Researcher: The target is an Hpt domain-containing protein from Roseivivax: MAPISMLAPQEPARLDIEILSDLYGDMGPSAAEEAVCRAMEELALRLAEAERAFRGDDWLELGNGLRRVTAIARQIGMVGLVRVARDCRACLEAGDSVALAATLARLLRTGEKSLLALWDRPGLLP

The starting nanobody, numbered sequentially along its chain, is: QVQLVEYGGGSVQAGGYLRLSCVASGSIPPTASMGWYRQAPGKERELVASITFINTTNYADSVKGRFTISRDNAKNTVYLQMNSLKPEDTAVYYCAARSFSPSRTTYWGQGTQVTVSS

This is the structural model for those sequences.
């Protein structure tokens, strides 16, 4: 019995609303929105840098980039992206080049979707 | 000041080709999504092609297979290669850029005319 569906591609663009709500409560809405937007710009930059490091076989810089992506994603509640970044880091550390390429592609897609989900978030916070 | 300047417009015969470029001034971050829009007389401005910070591309159905968008982040430039041009492609072509800013502003170039004659 193999009930595996090929239609369950999980794109973990999941956001932790409590992290975002806490940030907005602590800073106030205007300051929090500015901080979140800055984090989103930095995240986009670090994702692009990670992709370049991979294409250039710069594994040290890729590892640094993945750590930076993880840290930023955690700060703004992108919990799905944190998980994918961990998977990507594990593949890099294991030296599994095929899995690394696959998980990096997933990281980039999940990062883009997470950024768009946060950017287009009507009613997420006051 | 943010500026987008389009180059490469002109007049060609049907079946011809043009390559547009859009040079962004330094205040547009390298993470900006960029794209090309066009507006023919009497019509609404429409998306032609876009490219994100991770090079995800999107095309209007009417140009798929004929137009290619690309970007050179070192030069802050986005390109539109337009092949197999048709009279229906005649329009003013605008470069646009959008970043993750609180203002949510889309920046527009001044436009460049593309004219395709029969």
């Amino acid at each position: 019995m193999a009930p595996i569906s090929m239609l369950a591609p999980q794109e973990p663009a999941r956001l932790d609303i409590e992290i975002l709500s806490d940030l907005y409560g602590d800073m106030g809405p205007s300051a929090a929105e500015e901080a979140v937007c800055r984090a989103m710009e930095e995240l986009a930059l670090r994702l692009a840098e990670a992709e370049r490091a991979f294409r250039g076989d710069d594994w040290l810089e890729l590892g640094n980039g993945l750590r930076r992506v993880t840290a930023i994603a955690r700060q703004i509640g992108m919990v799905g992206l944190v998980r994918v970044a961990r998977d990507c880091r594990a593949c890099l550390e294991a030296g599994d080049s095929v899995a690394l390429a696959a998980t990096l592609a997933r990281l980039l897609r999940t990062g883009e979707k997470s950024l768009l989900a946060l950017w287009d978030r009507p009613g997420l916070l006051p | 000041q943010v500026q987008l300047v389009e180059y490469g417009g002109g007049s060609v015969q049907a079946g011809g080709y043009l390559r547009l470029s859009c040079v962004a001034s330094g205040s547009i971050p390298p993470t900006a999504s960029m794209g090309w829009y066009r507006q023919a007389p009497g019509k609404e401005r429409e998306l032609v092609a876009s490219i994100t910070f991770i090079n995800t591309t999107n095309y209007a159905d009417s140009v798929k297979g004929r137009f290619t968008i690309s970007r050179d982040n070192a030069k802050n430039t986005v390109y539109l290669q337009m092949n197999s041009l048709k009279p229906e492609d005649t329009a003013v072509y605008y470069c646009a850029a959008r970043s993750f800013s609180p203002s949510r502003t889309t920046y527009w170039g001044q436009g460049t005319q593309v004219t395709v004659s029969s």

Modeller: Every structure and outcome here is computed, not measured.

Researcher: Should S101M+P102F, in CDR3, go into affinity maturation?

Modeller: No; it is predicted to undermine binding. S101 grazed target C37, E41 and W119, while P102 packed against target E34 and C37. The variant has no reliable pose; bulkier side chains may crowd this spot, or the loop may miss proline's rigidity.

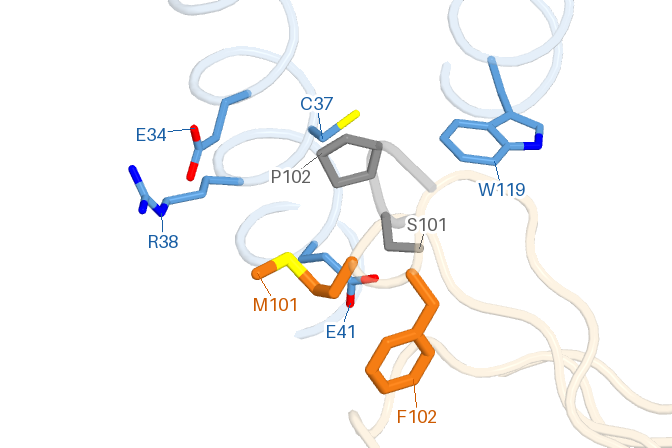
S101M+P102F overlaid on the earlier pose near target E34, C37, E41 and W119, with old side chains gray, new ones orange and target residues blue. Here and below, any dashes link polar atoms that lie close in one sampled model; the text follows the consensus of the predictions, so the two can differ.

Researcher: Briefly: P29L+F53L and binding?

Modeller: It badly impairs predicted binding. P29 in CDR1 only brushed target E41, but F53 in CDR2 lay against target A44, L47 and L115. Leucine may cover that hydrophobic patch less well than a ring, though no dependable pose emerges to show it.

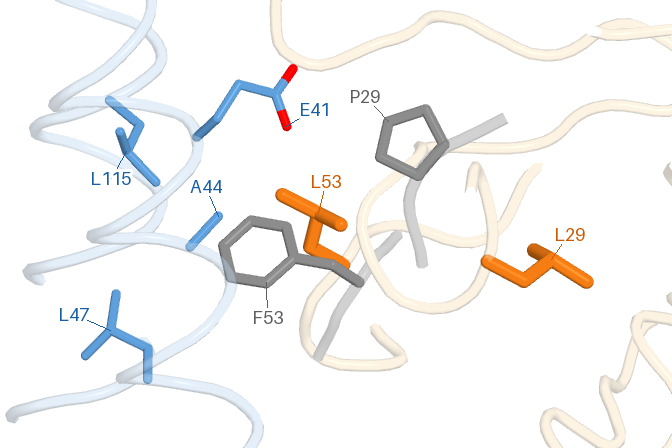
P29L+F53L overlaid on the earlier pose near target E41, A44, L47 and L115.

Researcher: Does A32L+T105R bind more tightly or more loosely than the baseline?

Modeller: Much more tightly in the prediction, so it becomes the baseline. Neither position had a steady contact. Now L32 in CDR1 reaches target L116 and W119, plausibly burying hydrophobic surface, while R105 in CDR3 just skims W119. Binder R98 also gains a salt bridge to target D120, and binder S99 a backbone hydrogen bond to W119.

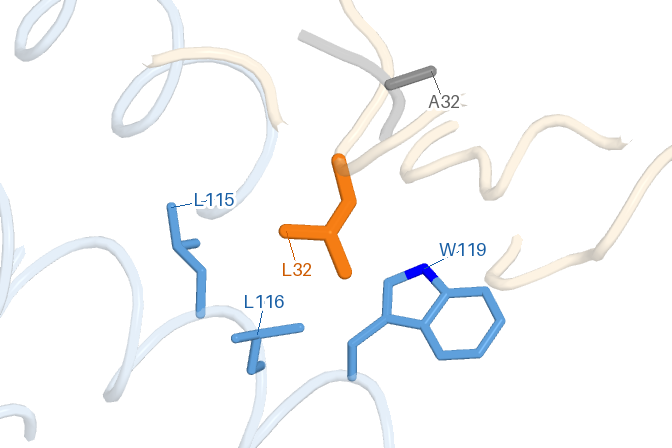
A32L beside target L115, L116 and W119, with the old binder overlaid on the new pose.

Researcher: Which direction does binding move with R98S+S103L?

Modeller: Downward, as modelled. In CDR3, S98 still meets target W119 but cannot form arginine's salt bridge with target D120. L103 adds only a glancing touch on target E33, probably too little to compensate.

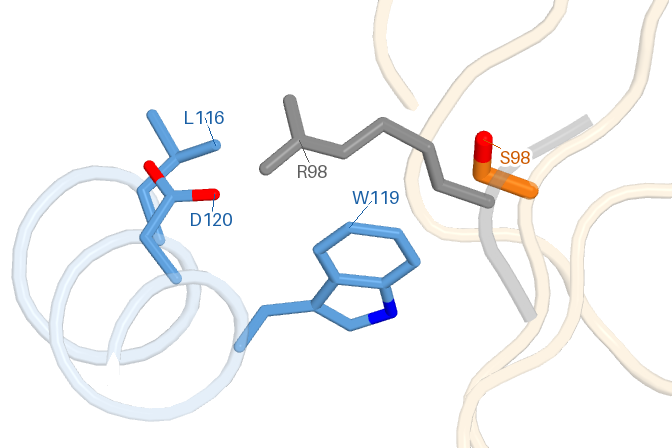
R98S beside target L116, W119 and D120.

Researcher: Is binding lost with L32W+T52N?

Modeller: Yes, predicted binding declines steeply. L32 rested on target L116 and W119, and T52 in CDR2 hydrogen-bonded to target E112. Tryptophan may be too large, or asparagine badly shaped for that bond; without a trustworthy pose, the cause stays open.

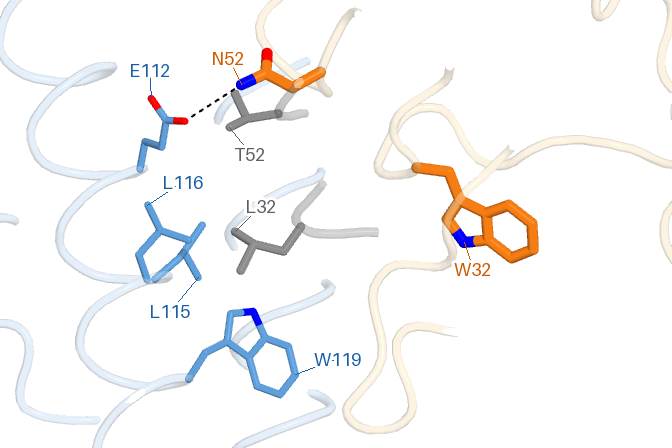
L32W+T52N beside target E112, L115, L116 and W119.

Researcher: Can I54K+R104N out-bind the baseline?

Modeller: No, it is predicted to fall far short, with no settled pose. I54 in CDR2 packed against target L108 and E112, and lysine would put a charge beside that leucine. R104 in CDR3 had a salt bridge to target E33 and hydrogen bonds to the backbone around target W119, probably beyond asparagine's reach. Either change could be responsible.

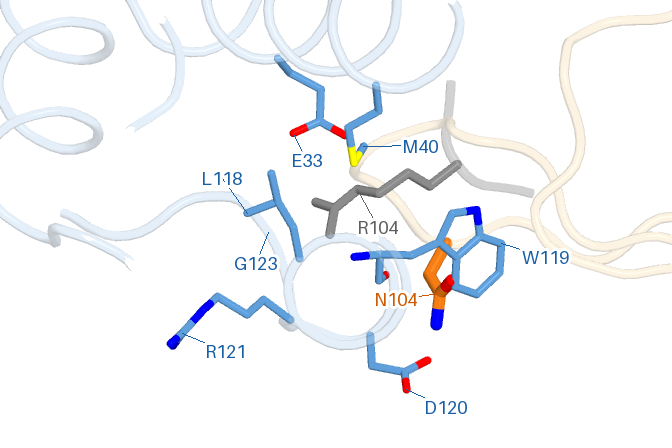
R104N overlaid on the earlier pose near target E33, M40, L118, W119 and R121.

Researcher: Should P29R+T106V be carried forward?

Modeller: Yes; it boosts predicted binding and becomes the baseline. R29 keeps proline's packing against target E41 and adds a salt bridge, suiting this acidic patch. V106 in CDR3, like threonine, only brushes target W119, so arginine looks the likelier contributor. Binder L32 also picks up target L115.

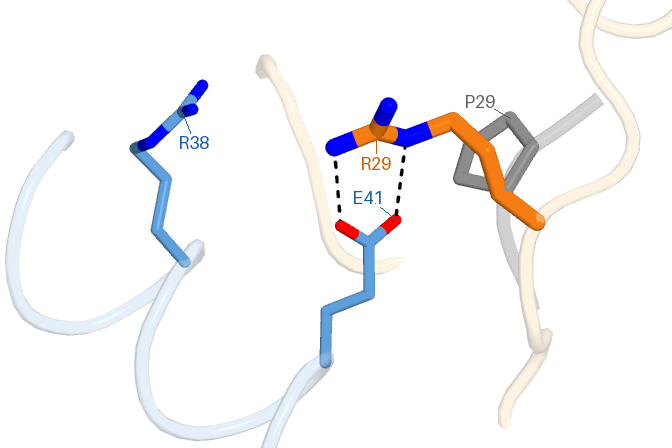
P29R beside target R38 and E41.

Researcher: What does P30N+F100I do to binding?

Modeller: It impairs it severely, by prediction. Polar N30 in CDR1 keeps target E41 but gives up proline's contact with target L45. I100 in CDR3 retains target M40 and E41 but loses A44, L115 and W119, which the broader ring reached. Binder R29 also loses its salt bridge.

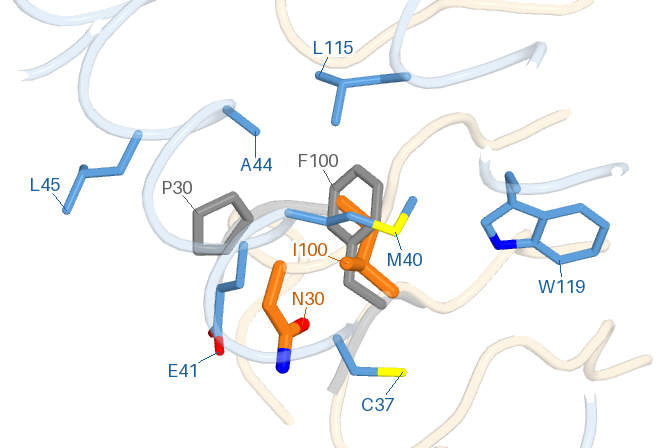
P30N+F100I beside target M40, E41, A44, L45, L115 and W119.

Researcher: Is F53M+F100V tighter or looser than the baseline?

Modeller: Far looser in the model, with no convincing pose. Both binder rings packed against target A44 and L115. Flexible methionine and small valine probably cannot fill the same space.

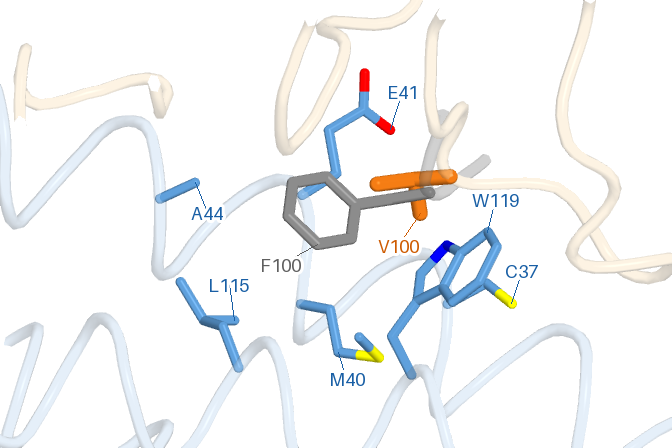
F100V beside target M40, E41, A44, L115 and W119.

Researcher: Which way does binding go with P30I+R104V?

Modeller: Upward, as computed, making this the baseline. I30 trades target E41 for A44 and keeps L45, a good hydrophobic match. Binder R29 gains a salt bridge to target E42, though binder L32 and F100 lose target L115. V104 gives up all of arginine's steady contacts, so those are apparently dispensable here.

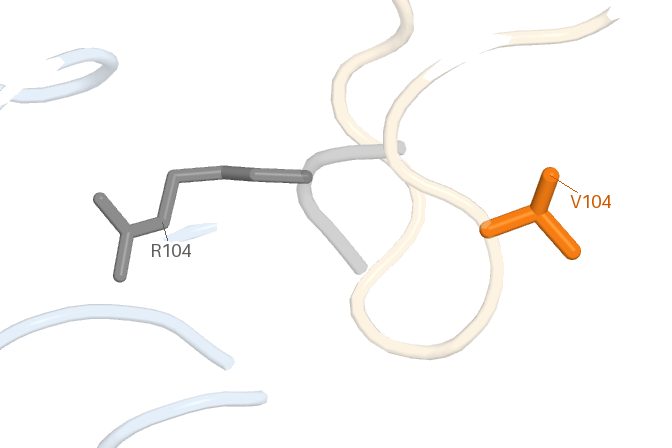
R104V with the old binder overlaid on the new pose, and no target residue close enough to draw.

Researcher: Does R98W+R105L cost binding?

Modeller: Yes, predicted binding drops sharply, and no reliable pose remains. Both arginines packed against target W119, and R105 by now also hydrogen-bonded to the backbone of target W119 and P126. Leucine's side chain cannot make such bonds, and tryptophan may crowd the site.

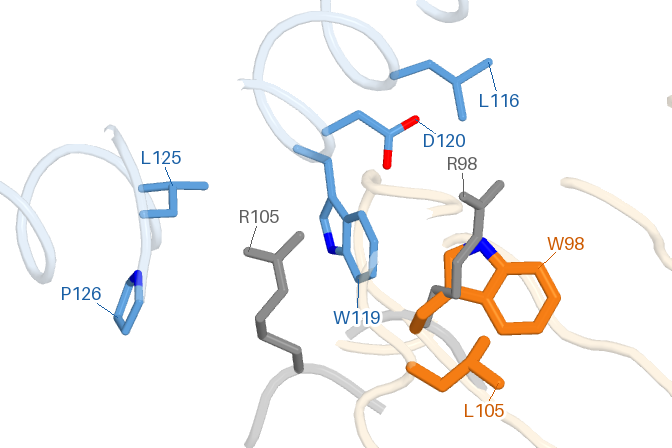
R98W+R105L overlaid on the earlier pose near target W119, D120 and P126.

Researcher: Can S99F+F100K beat the baseline?

Modeller: No, it trails far behind in the prediction. F99 keeps the backbone hydrogen bond to target W119 and adds packing on target E41. K100 leaves target E41 and A44, bonding instead to the backbone of target W119 and R121. These new contacts seem a poor exchange for the ring's packing.

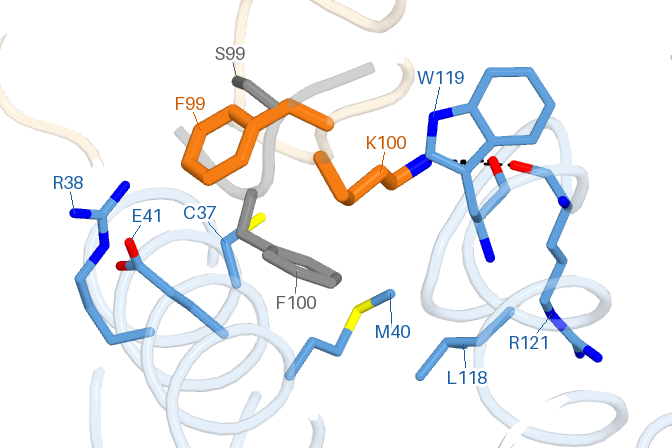
S99F+F100K beside target C37, M40, E41, W119 and R121.

Researcher: Should L32K+S99K go into the next round?

Modeller: No; it is expected to undermine binding badly. K32 packs and hydrogen-bonds with target L116 but loses W119, and K99 loses the backbone bond to that tryptophan. The pose shifts, suggesting that these lysines suit the hydrophobic patch poorly.

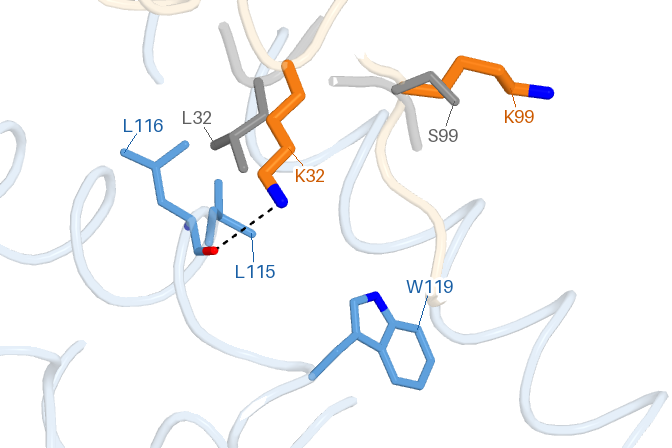
L32K+S99K beside target L115, L116 and W119.

Researcher: Briefly: R29M+R98L?

Modeller: Modelled binding is greatly impaired. M29 still packs against target E41 and L45 but, being neutral, forfeits the salt bridges to target E41 and E42. L98 keeps touching target W119, yet the pose moves and binder R105 loses its hydrogen bond there. The missing charges may explain this.

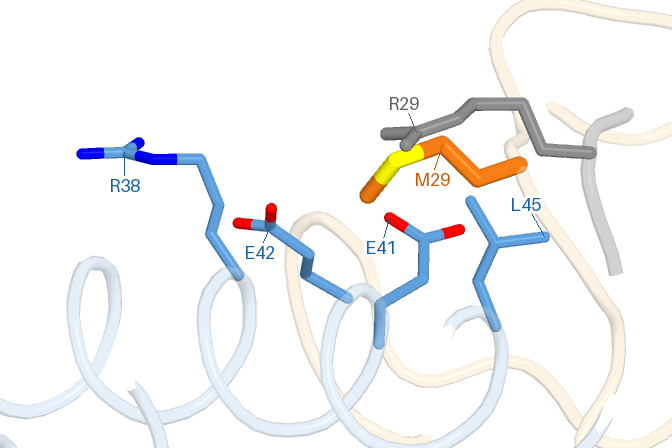
R29M beside target R38, E41, E42 and L45.

Researcher: Does T31S+I54L bind more tightly or more loosely?

Modeller: Neither; it is predicted to bind about as well, and the baseline stays. Position 31 in CDR1 has no steady contact before or after. L54 loses target E112 but keeps target L108, so a similar hydrophobic side chain appears sufficient.

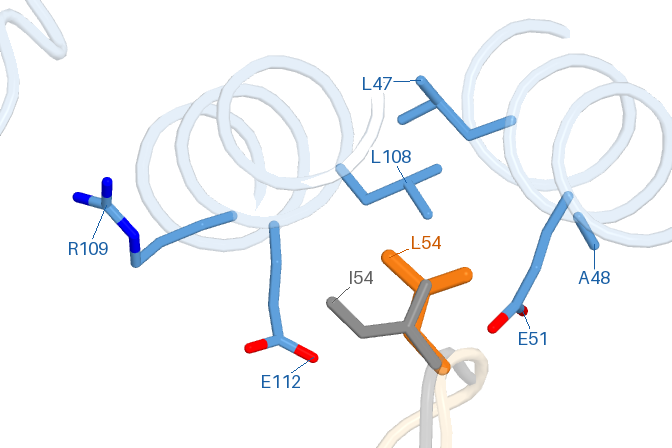
I54L beside target L47, A48, L108 and E112.

Researcher: Where does binding move with T52V+F100L?

Modeller: Steeply downward, by prediction. V52 still packs against target E112 but lacks threonine's hydroxyl for the hydrogen bond. L100 keeps target M40 and E41 but loses A44. Either loss could matter.

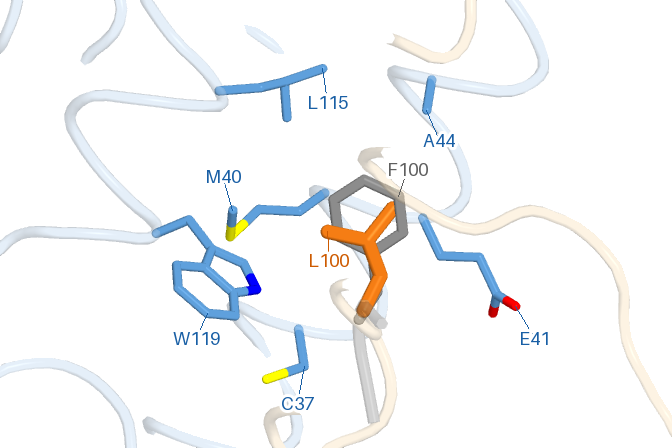
F100L beside target M40, E41, A44, L115 and W119.

Researcher: Which design is best overall?

Modeller: The one carrying P29R+P30I+A32L+R104V+T105R+T106V. It has a confidently modelled interface and is predicted to bind far better than the start: QVQLVEYGGGSVQAGGYLRLSCVASGSIRITLSMGWYRQAPGKERELVASITFINTTNYADSVKGRFTISRDNAKNTVYLQMNSLKPEDTAVYYCAARSFSPSVRVYWGQGTQVTVSS

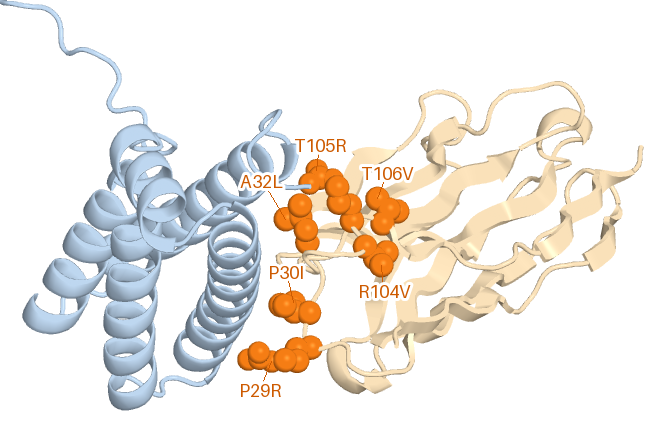
The final complex, with the target pale blue, the binder pale orange and side chains that differ from the start as orange spheres.

Researcher: What does this target want from a binder?

Modeller: The predictions favor hydrophobic coverage of its helices with well-placed polar partners, though substitutions came in pairs, so individual roles are inferred.

For packing, they favor binder I30 on target A44 and L45, L32 on target L116 and W119, and isoleucine or leucine at 54 on target L108. Phenylalanine is preferred at binder 53, against target A44, L47 and L115, and at 100, against target M40, E41 and A44.

For polar contacts, they favor binder R29 opposite target E41 and E42, and the hydroxyls of T52 and T56 at target E112. Around target W119, they favor binder R98, S99 and R105, providing packing and backbone hydrogen bonds.

They argue against replacing either phenylalanine, removing those arginines or the T52 hydroxyl, putting lysine on the hydrophobic patches, or enlarging binder S101 and P102 together.